User: I have a nanobody designed against a surface antigen domain-containing protein from an unclassified Methylophaga, possibly just one domain of it.

Target: MKGIIIMIATGLSLTINVFAETSNLEFLAGVEAGIDTATAMSDTDLEHTQHVLSAQPIGVAKSWYNEGTSTLYNIKIVKYFQQDKLACVNYDLMVQHNESLDIKPLTACLNHQGNWIASLS

Starting nanobody: EVQLVESGGGLVQPGGSLRLSCAASDYSFNFDLMGWYRQAPGKGREFVAAIDSDGLTIYADSVKGRFTISRDNSKNTVYLQMNSLRAEDTAVYYCAAFLNTPERRYYWGQGTQVTVSS

In silico complex, binder last:
């Protein structure tokens, strides 16, 4: 009598199709304003930043004041350029909180959703 | 060297008016932002109003509707019309002017006293 070895495959092969989407963390332009929590941009400040970077000509500075944080911001666009087929901008951000002043040279690029994203470079 | 010279401060009764002026000593700059800050006794310096080179104005909530900022670019002069003055408006008022890139310079005046008292 020929012995039959029955191997019972005990494995629900649960292939979880985890789409390994490489998701990069993206931060809106202006997150660099936070020297401390008092100068960190609120959602409204980040919206102002998006508008200014989209709308202003080179060499035109625009300002706004956040009453809740007592912080004055000014953005001046230095130049537009292209990187990896994305529109990018160099700009200077002024952050004035009471008598404290900081001026940051920054870079942002448009993502596929049309948002200006802070460059980590 | 740029110097900012304030004038127009003084003593005024509540409900009164004053007009502050601040002139820059160098007319070769078109400042990106000119404005006013104030410092009451025992307090930090706080924002009052600013105006950009295109004439867009910004006001602190505490002064909206009472104060009007304006500028004359041909004189590099900024003005603050202060109406309906209150005791809490008593402070030293400082003029400020800002040149963003490429200059990246911020200038302060010496201050002018405004006193609102009965």
């Amino acid at each position: 009598m020929k012995g039959i070895i029955i191997m019972i495959a005990t494995g629900l092969s649960l292939t979880i199709n985890v789409f390994a989407e490489t998701s990069n963390l993206e931060f809106l332009a202006g997150v660099e304003a936070g020297i401390d929590t008092a100068t960190a941009m609120s959602d409204t400040d980040l919206e102002h930043t998006q508008h200014v970077l989209s709308a202003q000509p080179i060499g035109v500075a625009k300002s706004w004041y956040n009453e809740g944080t007592s912080t004055l911001y000014n953005i001046k666009i230095v130049k537009y350029f292209q990187q990896d087929k994305l529109a990018c901008v160099n700009y200077d951000l002024m952050v004035q909180h009471n008598e404290s002043l900081d001026i940051k040279p920054l870079t942002a690029c448009l993502n596929h959703q049309g948002n200006w994203i802070a460059s980590l470079s | 060297e740029v110097q900012l010279v304030e004038s127009g401060g003084g003593l005024v009764q509540p409900g009164g008016s004053l007009r502050l002026s601040c002139a820059a000593s160098d007319y070769s700059f078109n400042f990106d932002l000119m404005g006013w800050y104030r410092q009451a006794p025992g307090k930090g310096r706080e924002f009052v109003a600013a105006i950009d080179s295109d004439g867009l104005t910004i006001y602190a909530d505490s002064v909206k509707g009472r104060f009007t900022i304006s500028r004359d670019n041909s004189k590099n002069t900024v003005y603050l019309q202060m109406n309906s003055l209150r005791a809490e408006d008593t402070a030293v008022y400082y003029c400020a002017a800002f040149l963003n890139t490429p200059e990246r310079r911020y200038y302060w005046g010496q201050g002018t006293q405004v006193t609102v008292s009965s």

How does it sit?

Advisor: All structures and binding outcomes here are computed rather than measured. Numbering runs sequentially along each chain, without an antibody scheme.

The nanobody lies across a surface made mostly of strands. In CDR1, D32 forms a salt bridge with target K76, and L33 rests on target S63 and L72. In CDR2, D52 and D54 both pair with target K62. In CDR3, F98 covers target N74, M94 and I103, N100 hydrogen-bonds to target N74, T101 and R104 engage target D92, and Y106 meets target Q96 and L101. Framework F47 lies against target Y65 and L72.

User: What's your verdict on the first candidate, D52E: a help, a hindrance, or neither?

Advisor: A predicted help. This CDR2 residue keeps its salt bridge to target K62, and now also packs against that lysine and hydrogen-bonds to the target's S63 backbone. Binder I58 loses contact with target W64, but an extra methylene with the same charge seems to give useful reach. D52E enters the baseline.

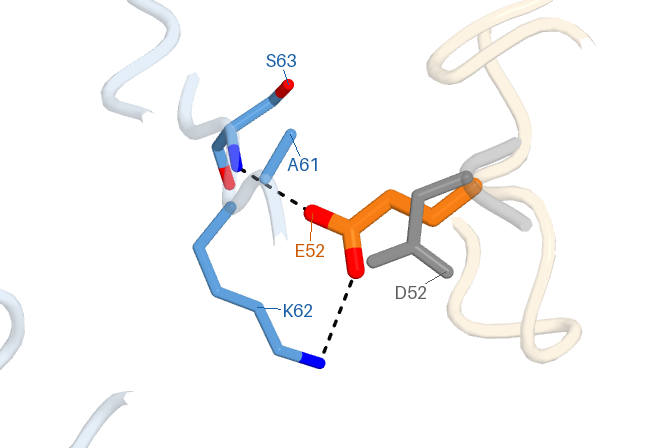
D52E beside target A61, K62 and S63, with the old side chain gray, the new one orange and the target's residues blue. In every panel, a dashed line is a polar contact in that particular model; the discussion ignores those that don't recur across predictions.

User: I'm worried D32E/L33G might wreck binding. Should I be?

Advisor: Yes, binding is predicted to worsen sharply, and no reliable pose emerges. Glycine removes the CDR1 side chain resting on target S63 and L72, while glutamate lengthens the acid paired with target K76. Either could be responsible.

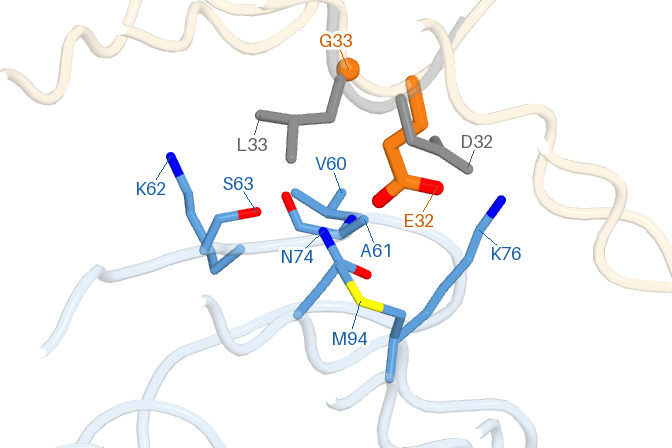
D32E/L33G laid onto the baseline pose, near target A61, S63 and K76.

User: Any binding penalty from F98Y?

Advisor: Yes, a predicted penalty. The ring still covers target N74, M94 and I103, but its CDR3 neighbours shift. N100 swaps its hydrogen bond to target N74 for a backbone one to target K76, and T101 loses its hold on target K76 and V78. The added hydroxyl may unsettle the loop.

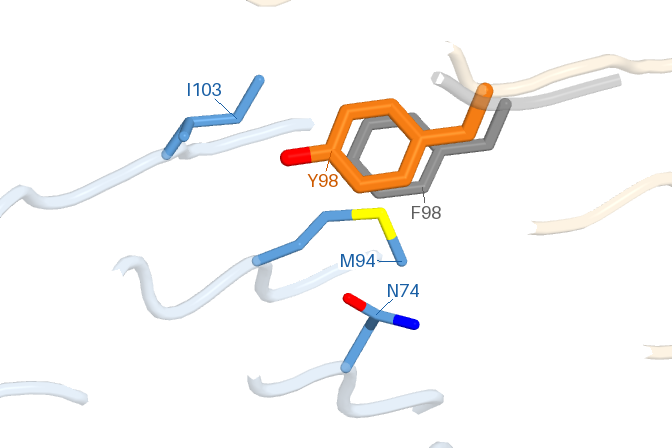
F98Y with target N74, M94 and I103.

User: Tell me what Y106L does to affinity.

Advisor: Lowers it, in the prediction. Leucine keeps this CDR3 position against target L101 but gives up the packing and hydrogen bond with target Q96. Binder Y37 bonds to Q96 instead, so that loss may not be the whole explanation. Binder N100 also moves from target N74 to D92, and T101 again loses target K76 and V78.

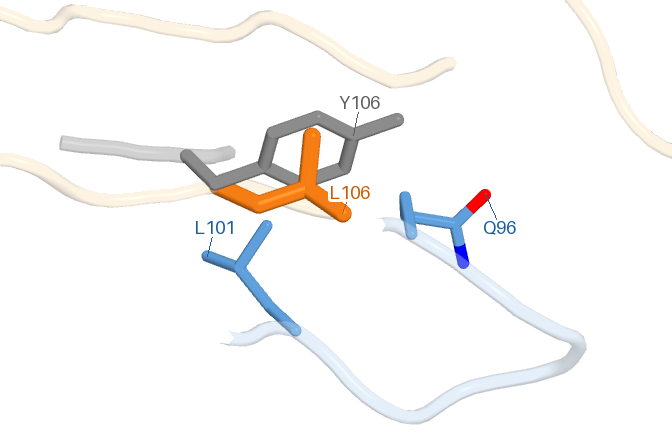
Y106L with target Q96 and L101.

User: How's binding affected by F98D/Y106I?

Advisor: Very negatively, by prediction, with no dependable placement of the nanobody. Both aromatic rings covering target M94, L101 and I103 are gone. A charge beside those greasy residues is plausibly costly, though this pair doesn't isolate it.

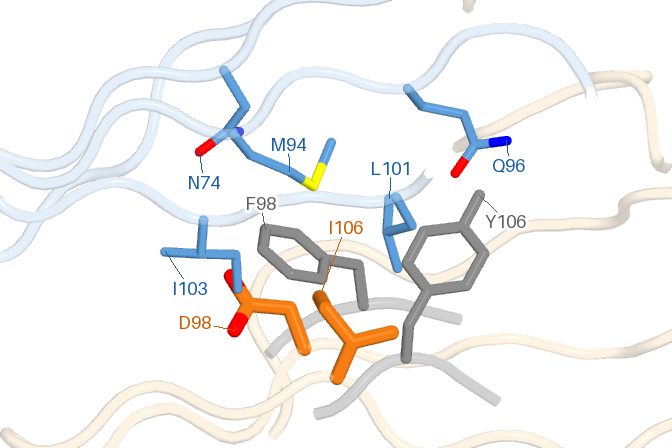
F98D/Y106I with target N74, M94, Q96, L101 and I103.

User: Is E52W a help, a hindrance, or neither?

Advisor: A large predicted hindrance, leaving the pose uncertain. Tryptophan cannot replace glutamate's salt bridge to target K62, and its bulk may fit poorly where the acid bonds to the target's S63 backbone.

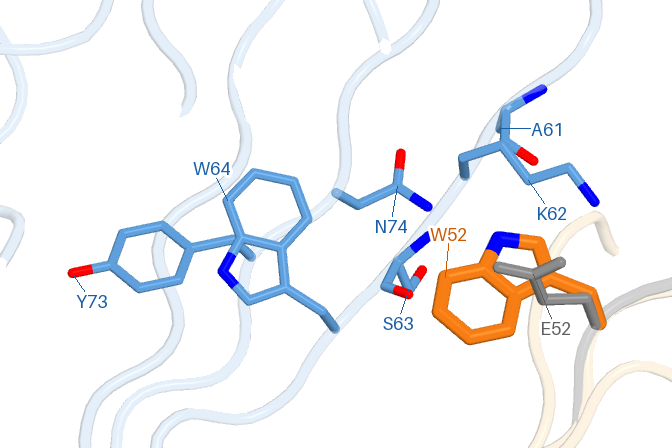
E52W laid onto the baseline pose, near target K62, S63 and W64.

User: Should I worry about D32Y/E52W?

Advisor: Yes, predicted binding falls steeply, again without a trustworthy pose. The acids facing target K76 and K62 both become aromatics. Since E52W does this much alone, we learn little about D32Y.

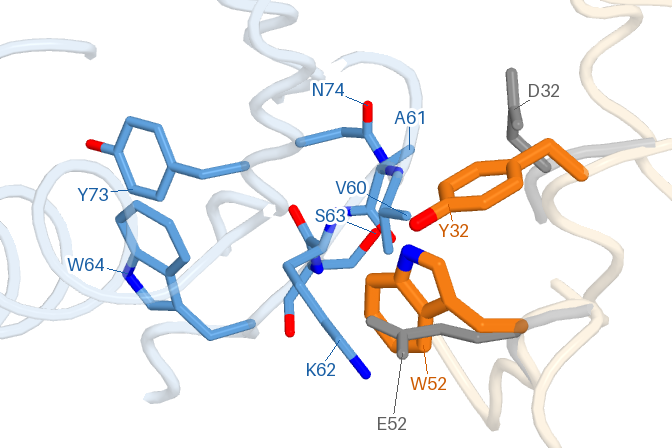
D32Y/E52W laid onto the baseline pose, near target A61, K62 and S63.

User: Does I58L/F98D carry a penalty?

Advisor: Yes, a heavy predicted one. In CDR2, L58 keeps target S63 and trades Y65 for W64. In CDR3, D98 only grazes target N74, abandoning M94 and I103, and the loop's hydrogen bonds rearrange. I suspect the lost hydrophobic cover, although both substitutions arrive together.

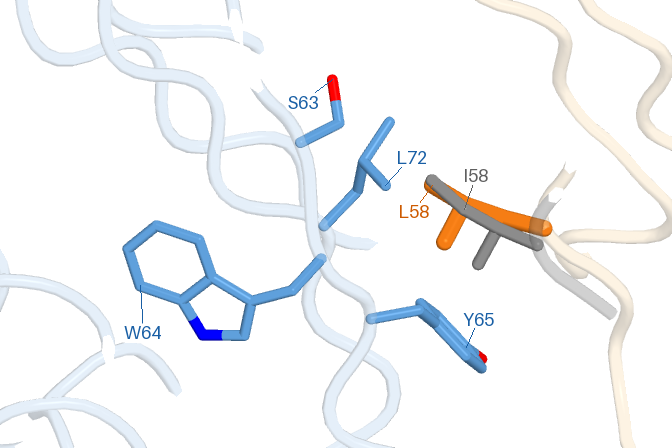
I58L with target S63, W64, Y65 and L72.

User: What does D32G/E52I do to affinity?

Advisor: Lowers the predicted affinity greatly, and no convincing complex forms. Neither glycine nor isoleucine can make a salt bridge, so target K76 and K62 each lose an acidic partner. Their separate costs are unclear.

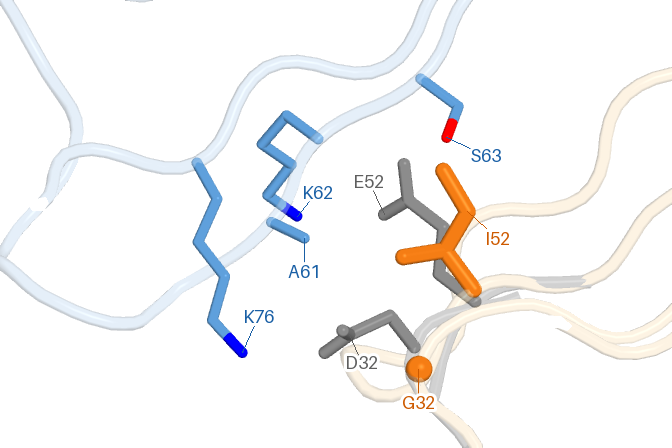
D32G/E52I laid onto the baseline pose, near target A61, K62, S63 and K76.

User: How does binding respond to D32S/R104I?

Advisor: It is predicted to be much weaker, with the pose unresolved. This removes salt bridges of opposite polarity: binder D32 with target K76, and binder R104 with target D92. That suggests charge matching matters, without showing which pair matters more.

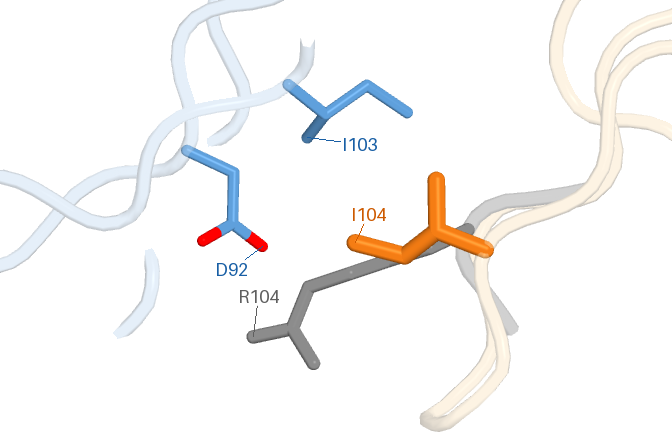
R104I with target D92 and I103.

User: Your verdict on L56A/T101S?

Advisor: A help, as modelled. Position 56 in CDR2 only brushes target K62, before and after. In CDR3, S101 keeps the backbone hydrogen bond to target K76 and still lies against D92, but loses the V78 contact and the hydrogen bond to D92. These contacts don't explain the gain, and neither substitution can claim it alone. Both join the baseline.

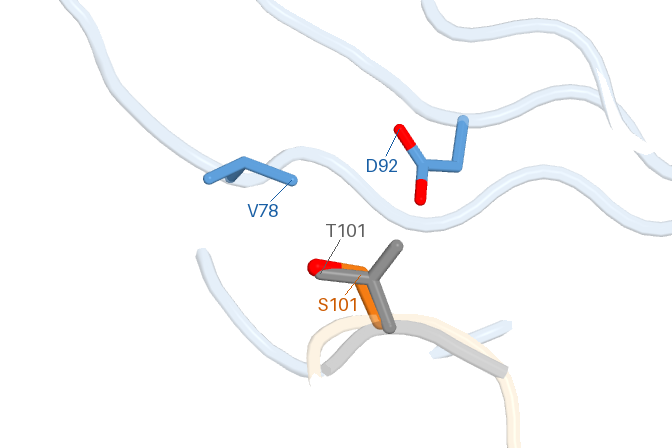
T101S with target V78 and D92.

User: I'm worried about S101I/R104S. Should I be?

Advisor: Yes, binding is expected to worsen. I101 loses the backbone hydrogen bond to target K76 and makes only glancing contacts. S104 still touches target I103 but cannot form arginine's salt bridge to D92. Binder Y106 also loses its hydrogen bond to target Q96. These polar losses probably outweigh binder N100's new bond to the target's D92 backbone.

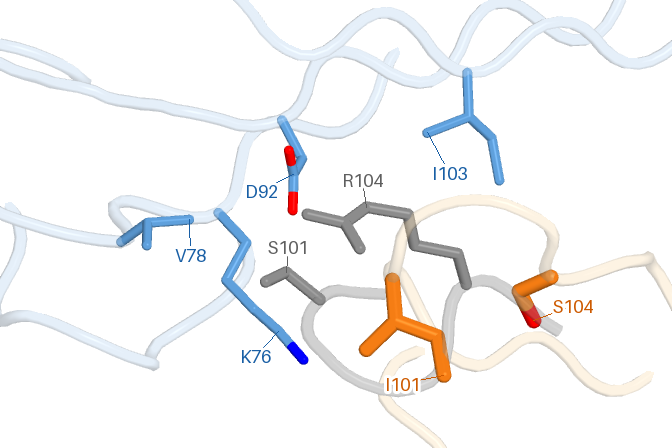
S101I/R104S with target K76, V78, D92 and I103.

User: Any penalty from L33D/Y59N?

Advisor: Yes, a severe predicted penalty, and no pose can be trusted. Y59 in CDR2 hardly reaches target E67, whereas L33 packs against target S63 and L72. Putting a charge against that leucine is the likelier cause, though it isn't tested alone.

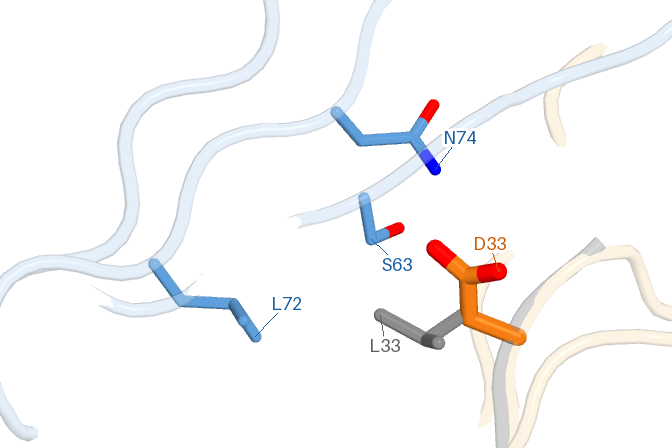
L33D laid onto the baseline pose, near target S63, L72 and N74.

User: Tell me what I58L/Y59W does to affinity.

Advisor: Leaves it about unchanged in the model. L58 again trades target Y65 for W64, W59 merely skims target Y65 and E67, and binder F47 loses target L72. This edge appears tolerant, which further implicates F98D in the I58L/F98D result. The baseline stays.

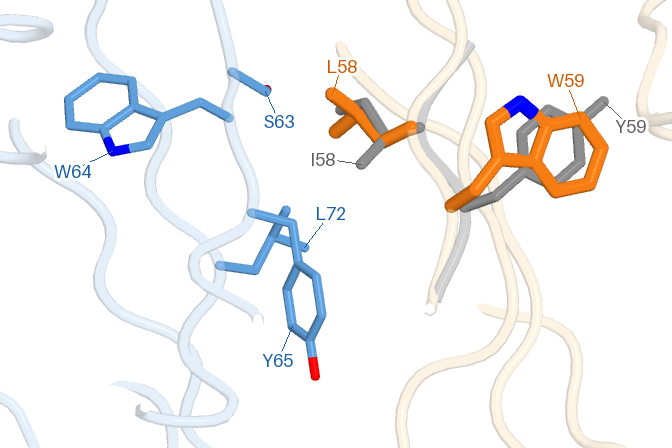
I58L/Y59W with target S63, W64, Y65 and L72.

User: How's binding affected by F98W/Y106M?

Advisor: Positively, the prediction says. W98 keeps target M94, leaves N74 and I103, and reaches L72 and Q96, hydrogen-bonding to the latter. M106 keeps target L101 while releasing Q96. Binder R45 also gains a salt bridge to target E99, and binder N100 adds contacts with target M94 and the D92 backbone.

The larger ring seems to take over Q96 from the departing tyrosine, though neither substitution is tested separately. Both enter the baseline.

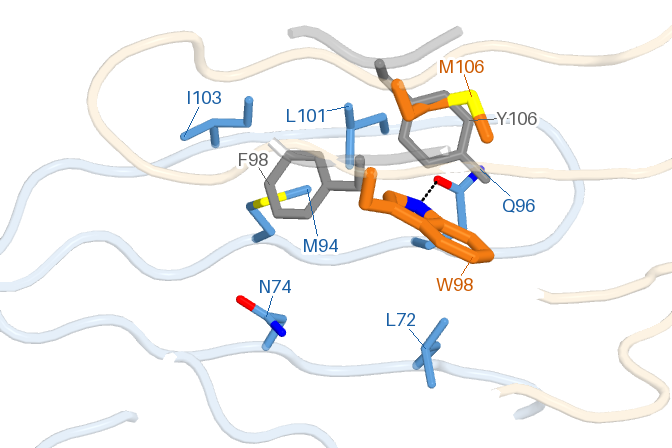
F98W/Y106M with target L72, N74, M94, Q96, L101 and I103.

User: Would D54N/S101V help, hinder, or neither?

Advisor: Neither, really, in predicted binding. N54 loses the salt bridge to target K62, suggesting this second CDR2 acid is dispensable while E52 remains. V101 gives up the hydrogen bond to target K76 but packs on V78 and bonds to D92 through its backbone. The effects could also be cancelling. The baseline is kept.

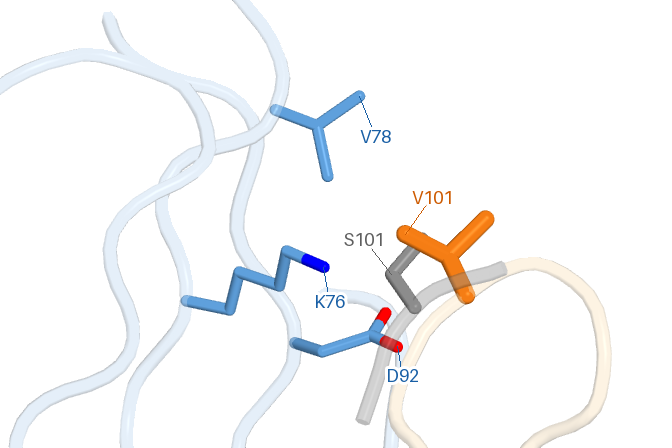
S101V with target K76, V78 and D92.

User: Could D32Y/W98V wreck binding?

Advisor: Yes, it is predicted to be far worse. Y32 touches target A61 and N74 but has no salt bridge to K76. The small V98 retains only target M94, losing L72 and Q96. Binder L33 also comes away from target S63 and L72. Losses in both CDR1 and CDR3 probably contribute.

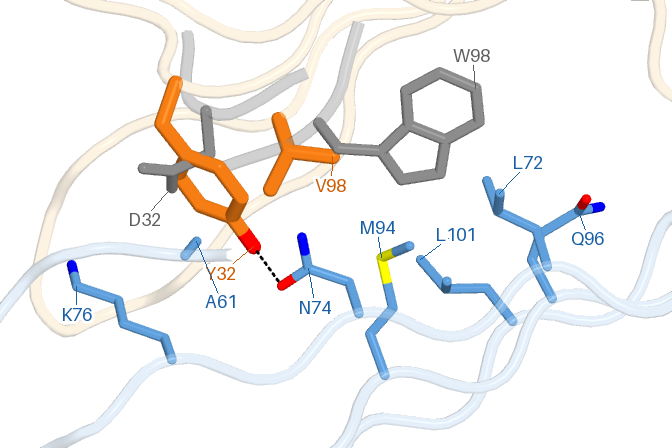
D32Y/W98V with target A61, L72, N74, K76, M94 and Q96.

User: So which design comes out best?

Advisor: The baseline carrying D52E/L56A/F98W/T101S/Y106M. It has a confidently modelled interface and is predicted to bind far better than the start.

Its sequence: EVQLVESGGGLVQPGGSLRLSCAASDYSFNFDLMGWYRQAPGKGREFVAAIESDGATIYADSVKGRFTISRDNSKNTVYLQMNSLRAEDTAVYYCAAWLNSPERRMYWGQGTQVTVSS

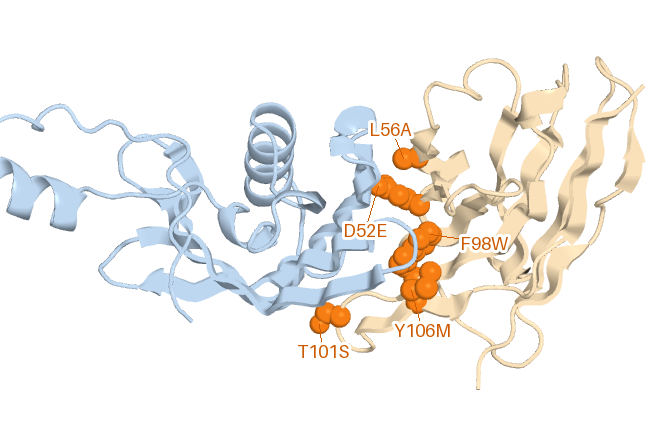
The whole final complex, with the target pale blue, the binder pale orange and side chains that differ from the start as orange spheres.

User: What does this target want from a binder?

Advisor: The predictions favor hydrophobic cover with matched charges around it. The clearest preference is an acid at binder position 52, with glutamate ahead of aspartate, facing target K62 and the S63 backbone. They also favor keeping D32 opposite target K76 and R104 opposite target D92, though those positions change only in combinations.

For cover, they favor leucine at 33 against target L72, and a large aromatic at 98 over target M94. The best pairing is W98, which also bonds to target Q96, with M106 against target L101. A small serine at 101 suits the area around target K76 and D92, and valine appears acceptable. Binder positions 54, 56, 58 and 59 look more forgiving.

The predictions argue against replacing the acids at 32 and 52 with neutral residues, dropping R104, or putting small or charged side chains at 33 and 98. Even the mild-looking F98Y and Y106L each lower predicted binding, so check what a CDR3 substitution does to its neighbours' contacts as well as its own.